# Substitutions in a minibinder for PRTRC system protein C

The target is PRTRC system protein C from Gammaproteobacteria.

Target sequence: MQTINLLRRTFKIGSAIVDDPVPGLPLETAQQILSATYPQVRWTTLYETDGLLVGNTLQYEFLIPPVKTNG

Starting binder sequence: GLSPEEEAEVEALKREIFEAAVRELAKYGVDDEEEIREYLERRFAPSVAHEIRKLRKIKNAAARRRAREKSRNLHALILANYILMARQ

This is the structural model for those sequences.
Amino acid sequence: MQTINLLRRTFKIGSAIVDDPVPGLPLETAQQILSATYPQVRWTTLYETDGLLVGNTLQYEFLIPPVKTNG
Amino acid sequence: GLSPEEEAEVEALKREIFEAAVRELAKYGVDDEEEIREYLERRFAPSVAHEIRKLRKIKNAAARRRAREKSRNLHALILANYILMARQ
């Protein structure tokens, strides 16, 4: 039986680009899993319509606010 | 809250995404429109409101229409792909 996947997801977190940890599952599930390694994504909101198509790859970028330093 | 005009734009884009997703899924023998509508409403509709807000930031009307068309087609593919993968 062939697996059908029309769009491969990737996630951009700062300078890192990571493959989709849970193909076929909602973005919030992927975000939850990614937050174990990248805690900064926990406080962001990512919508299904935020994906950017690059070839056959659908890239979602977590927009991480710049960290302010009081120094 | 959404203004009445924003709500109308959201519903129009949702309908267009739905119709395009039906066409995409027909290529794979999927014809369950209730499943498509249910997924659109439960999982995808909050994103459509966000998309309308993004599209409204495009000042040039012709550019906005083209961006909206591309957005519709892409998001129909995303929606269709979720359903195809869930059925495997």

Every structure and every effect on binding described here comes from computational prediction, not from experiment.

## 1. F44->Y/L77->I

We begin with F44->Y/L77->I, and predicted affinity falls sharply. In our template, the starting design, binder F44 rests against target E48, and binder L77 against target L6 and L7. One substitution adds a hydroxyl, and the other moves a branch toward the helix backbone. The model cannot place this variant reliably, so we cannot tell which is tolerated less.

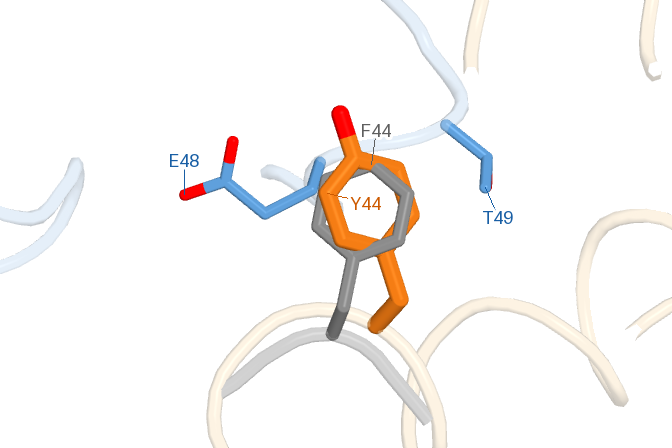
F44->Y near target E48 and T49, with the old side chain in gray, the new one in orange and target residues in blue. These views use one predicted model apiece and draw its polar contacts as dashes; the text goes by what most predictions agree on, which may be fewer bonds.

## 2. Y28->F/Y82->Q

Y28->F/Y82->Q brings a large predicted loss. Binder Y82 hydrogen-bonds to target R9 and E48 while its ring lies against G24 and E48. Glutamine retains only the bond to E48, which suggests that a polar tip cannot stand in for the whole tyrosine. Binder F28 also keeps target I4 but loses L6, so either substitution may contribute.

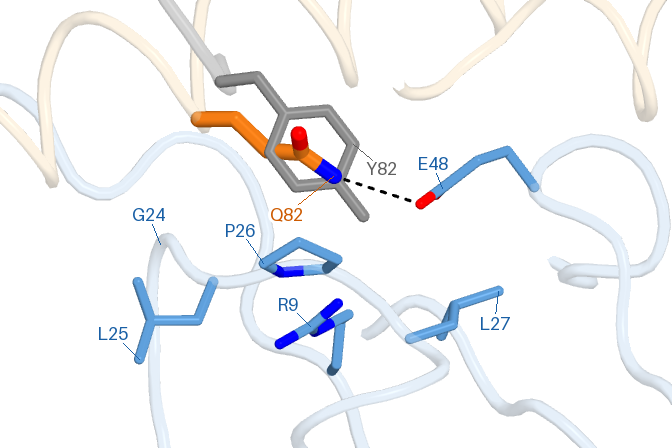
Y82->Q among target R9, G24, P26, L27 and E48.

## 3. Y39->F/P46->A

With Y39->F/P46->A, predicted affinity rises. Binder position 39 stays clear of the target with either ring. At binder 46, proline only grazes target Y47, whereas alanine settles against it. Alanine also restores a backbone NH, which may let the second helix adopt a better shape, though we cannot separate that from the effect of F39. Nearby contacts rearrange, with binder I78 reaching target E48 and binder H50 losing its hydrogen bond to target D50. This variant becomes the template.

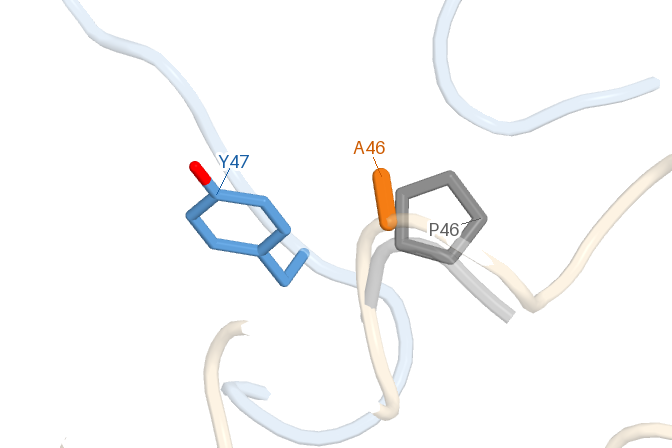
P46->A beside target Y47.

## 4. L74->M/I78->V

L74->M/I78->V underperforms the template in silico. Both positions lie in the binder's third helix. Leucine 74 touches target T49 and L53, but methionine keeps only T49. Isoleucine 78 spans target E48, T49 and L58, but the shorter valine keeps only E48. Both side chains thus lose a leucine on the target's strands, and less buried nonpolar surface is a plausible cost.

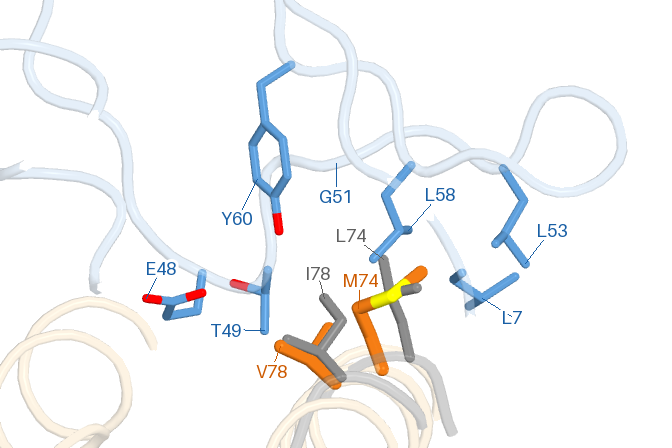
L74->M/I78->V near target E48, T49, L53 and L58.

## 5. A46->P/M85->E

A46->P/M85->E is predicted to destabilize the complex severely. Returning proline to binder position 46 loosens the contact with target Y47 again. Meanwhile, binder M85 lies across target L6, P23 and G24, and glutamate holds on to G24 alone. A carboxylate is probably a poor match for this largely nonpolar loop surface, although the proline may share the blame.

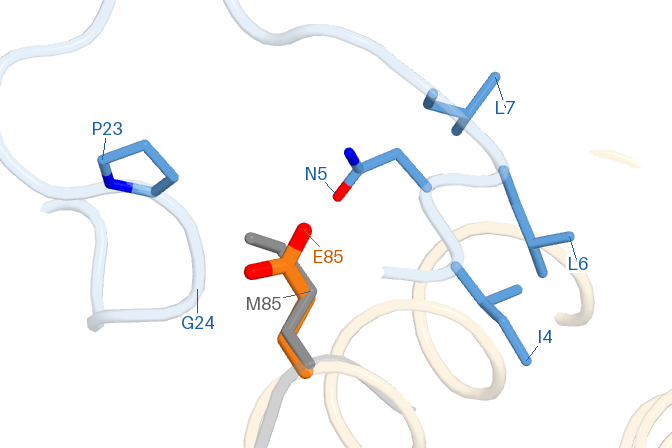
M85->E beside target L6, P23 and G24.

## 6. L74->I/N81->L

By the model, L74->I/N81->L is far less likely to bind. In the template, binder L74 meets target T49 and L53, and binder N81 both touches target L7 and hydrogen-bonds to its backbone. Leucine cannot make that bond, and isoleucine changes the shape presented at 74. Either could matter, but the variant's position on the target is too uncertain to check.

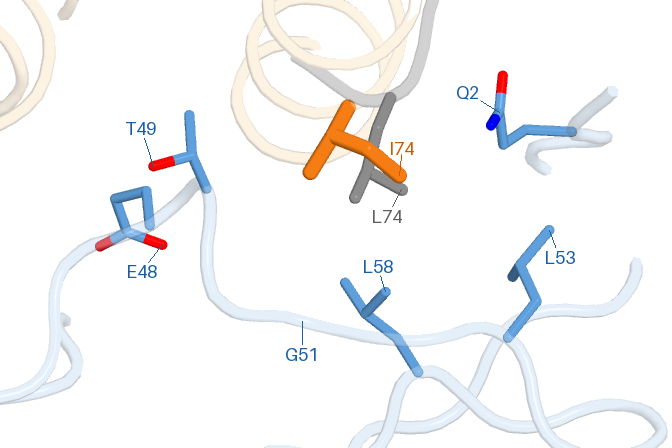
L74->I near target T49, L53 and L58.

## 7. F44->Y/Y82->F

For F44->Y/Y82->F, the predicted loss is steep. Both binder rings sit against target E48 in the template. Y82 also covers target G24 and P26 and hydrogen-bonds to R9, E48 and the backbone of L27. Phenylalanine lacks the hydroxyl for that network. However, no dependable complex emerges, and Y44 was also present in variant 1, so we cannot assign the loss to that hydroxyl alone.

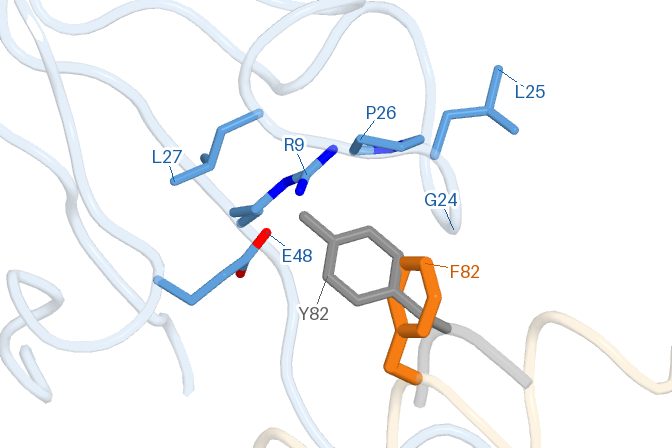
Y82->F among target R9, G24, P26, L27 and E48.

## 8. Y28->L/I78->T

Y28->L/I78->T underperforms by a wide margin in silico. Binder Y28, in the first helix, reaches target I4, and leucine offers less reach. At binder 78, threonine brings a smaller, polar group to the site bounded by target E48, T49 and L58. Both could weaken nonpolar contact, though the model leaves the binding arrangement unresolved.

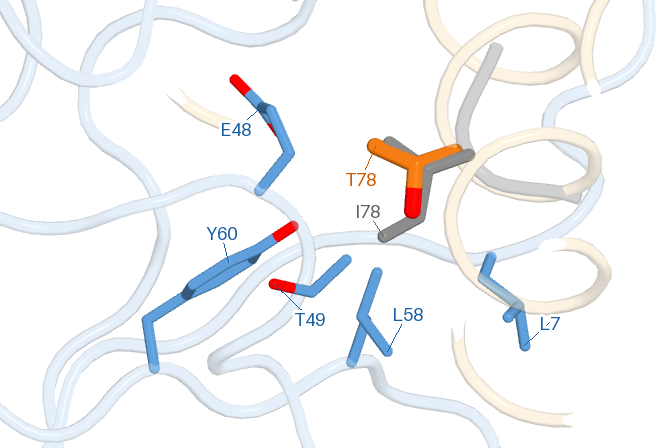
I78->T near target E48, T49 and L58.

## 9. I78->R/Y82->H

Predicted affinity drops a long way with I78->R/Y82->H. Arginine at binder 78 might seem a partner for target E48, but isoleucine there also covers target L58, a poor neighbor for a charge. Histidine at binder 82 is shorter than tyrosine and may not reach target R9 and E48. These remain inferences, since the variant has no trustworthy docked structure.

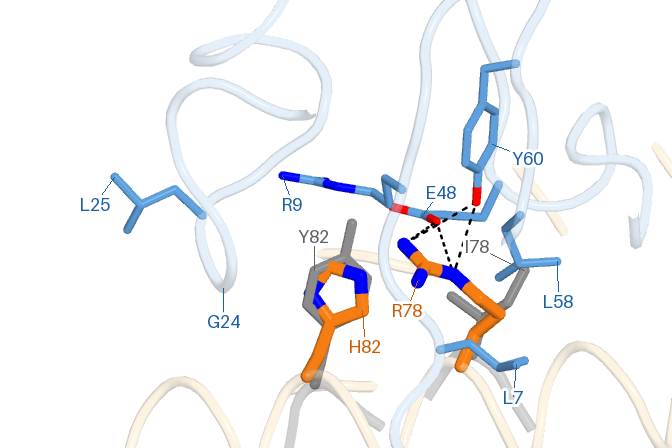
I78->R/Y82->H among target R9, G24, E48 and L58.

## 10. F44->L/R56->F

F44->L/R56->F outperforms the template in silico. Leucine at binder 44 preserves the contact with target E48, so an aromatic ring is not required there. Binder 56, also in the second helix, has no lasting contact with the target before or after, and binder L74 shifts from target L53 to L58. These small changes do not explain the gain or tell us which substitution provides it. We carry both forward.

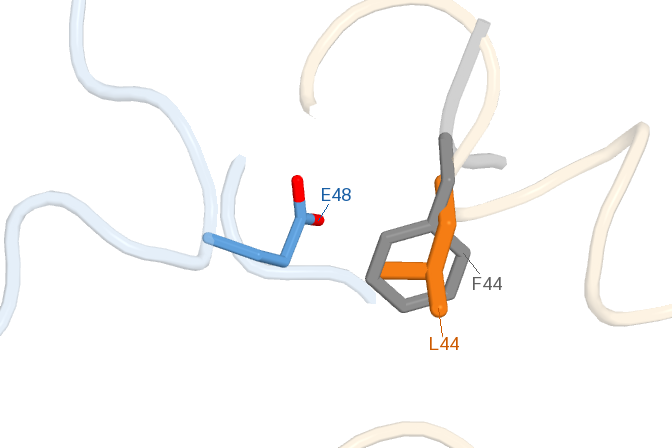
F44->L beside target E48.

## 11. E9->D/E38->R

With E9->D/E38->R, predicted affinity is essentially unchanged. Both binder positions lie away from the interface, which may be why even a charge reversal passes with little effect. Binder S47 loses its hydrogen bond to target T49 and binder L74 loses target L58, without an evident net cost. We keep the existing template.

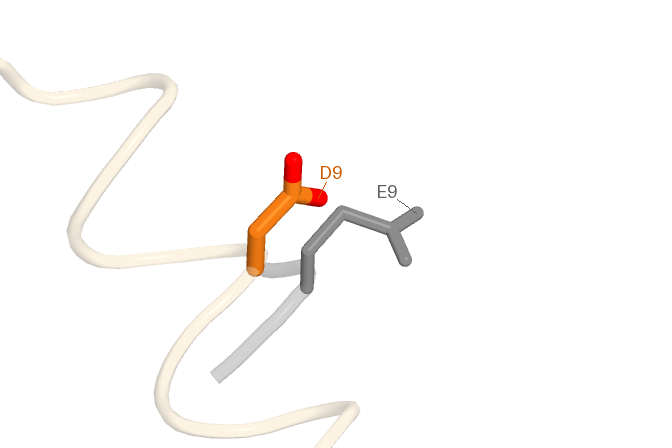
E9->D, with no target residue close enough to be drawn.

## 12. E24->R/L44->E

E24->R/L44->E is predicted to destabilize the complex greatly. Binder E24 only brushes target L6, while binder L44 sits against target E48. Glutamate at 44 would put one negative charge beside another, making repulsion a reasonable suspect. The model finds no convincing placement, however, and the arginine may also interfere.

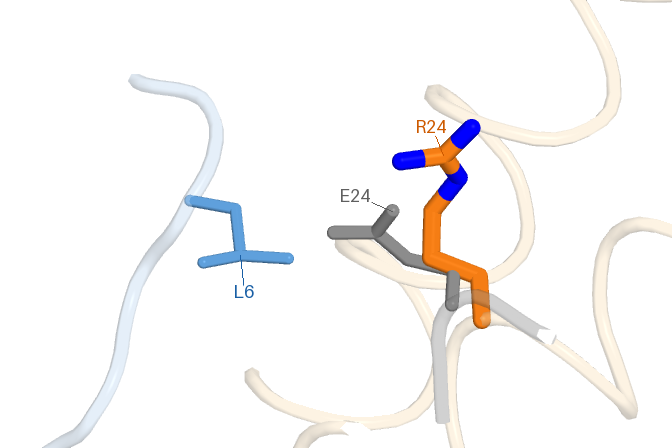
E24->R near target L6, with the variant laid onto the earlier design's pose.

## 13. E9->D/I78->L

The model rates E9->D/I78->L as less likely to bind. Leucine at binder 78 keeps target L7 and E48 but loses L58. One helical turn away, binder Y82 loses target P26 and its bond to the L27 backbone. Binder D9 is remote and was tolerated in variant 11, so the likelier cause is position 78, where side-chain shape seems to matter even at equal size.

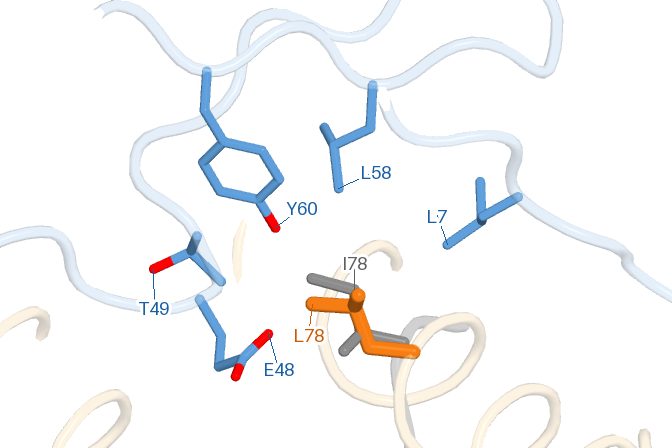
I78->L near target L7, E48 and L58.

## 14. S47->W/L77->M

S47->W/L77->M gives a heavy predicted loss. The small binder S47 hydrogen-bonds to target T49, and tryptophan may simply not fit so near the target's helix. Methionine at binder 77 replaces the leucine against target L6 and L7 with a more flexible chain. With no reliable model of this complex, crowding remains a hypothesis.

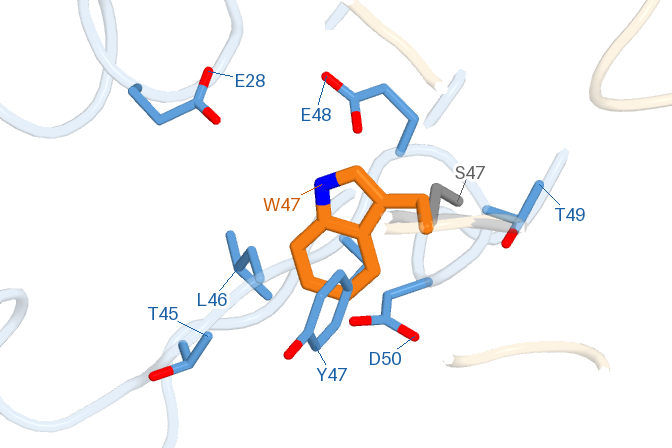
S47->W near target Y47, E48, T49 and D50, with the variant laid onto the earlier design's pose.

## 15. G1->S/A76->V

G1->S/A76->V yields a predicted gain. Neither the binder's N-terminal residue nor position 76 in its third helix engages the target, before or after. Elsewhere, binder R43 gains a hydrogen bond to the target G24 backbone, binder L77 reaches target L53, and binder I78 adds target T49. Other contacts disappear, including the bond from binder S47 to target T49. Any effect is presumably indirect, and the contacts do not settle its cause. This is our new template.

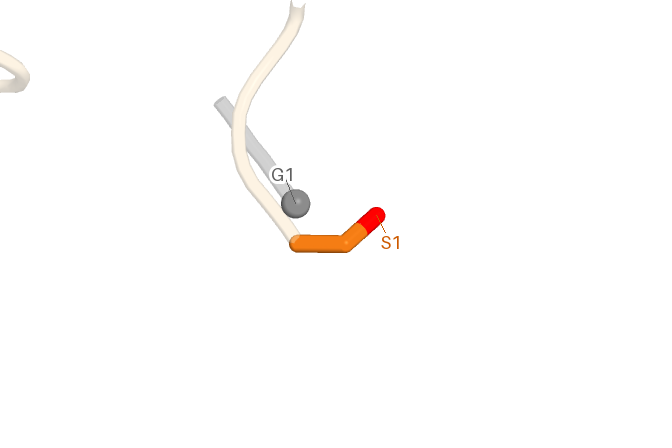
G1->S, with no target residue close enough to be drawn.

## 16. I78->V/Q88->M

Predicted affinity falls with I78->V/Q88->M. Methionine at the binder's C-terminus makes fuller contact with target L6 than glutamine does. But where binder I78 fits against target E48, T49 and L58, valine only skims L7, E48 and L58. Binder R43 and E51 also lose their hydrogen bonds to target G24 and T49, respectively. As in variant 4, valine seems too short for this site, and we retain the template.

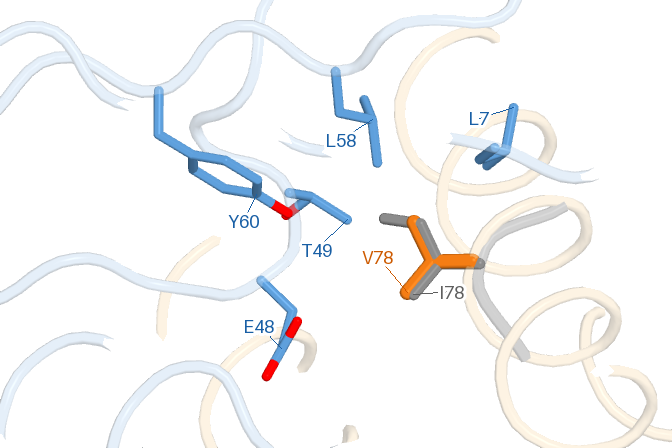
I78->V near target L7, E48, T49 and L58.

## What this target wants from a binder

The best design is variant 15, which far outperforms the starting design in silico and has a confidently predicted interface. It carries G1->S/Y39->F/F44->L/P46->A/R56->F/A76->V.

Final binder sequence: SLSPEEEAEVEALKREIFEAAVRELAKYGVDDEEEIREFLERRLAASVAHEIRKLFKIKNAAARRRAREKSRNLHVLILANYILMARQ

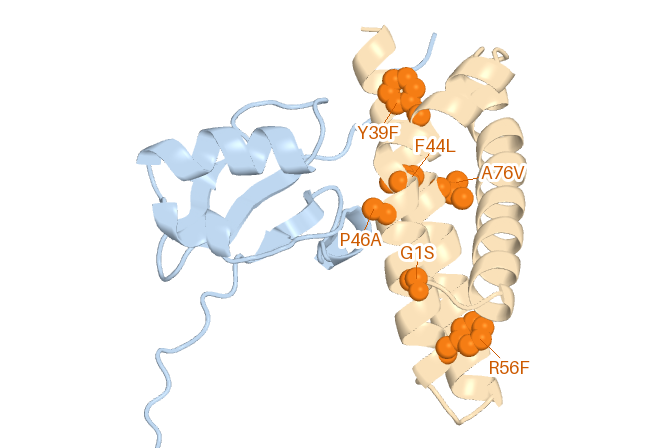
The final complex, with the target in pale blue, the binder in pale orange and side chains that differ from the start as orange spheres.

The predictions favor keeping the contact face of the binder's third helix intact. Isoleucine at 78 fits against target E48, T49 and L58, and every variant with a shorter, polar, charged or differently branched residue there fares worse. Tyrosine at 82 combines a ring against target G24 and P26 with hydrogen bonds to R9 and E48. Around them, binder L74, L77, L84 and M85 cover target T49, L7 and L53, I4, and the L6/P23/G24 patch, respectively. Binder N81 supplies an amide for the target L7 backbone, while Y28 reaches target I4 from the first helix.

On the binder's second helix, the predictions favor leucine at 44 against target E48, alanine at 46 against target Y47, and a small residue at 47. Binder R43 and E51 add hydrogen bonds to target G24 and T49. The model's results argue against glutamate at binder 44 or 85, tyrosine at 44, proline at 46 and tryptophan at 47. Because all substitutions come in pairs, these preferences are inferences, with the most consistent support for keeping I78 and Y82.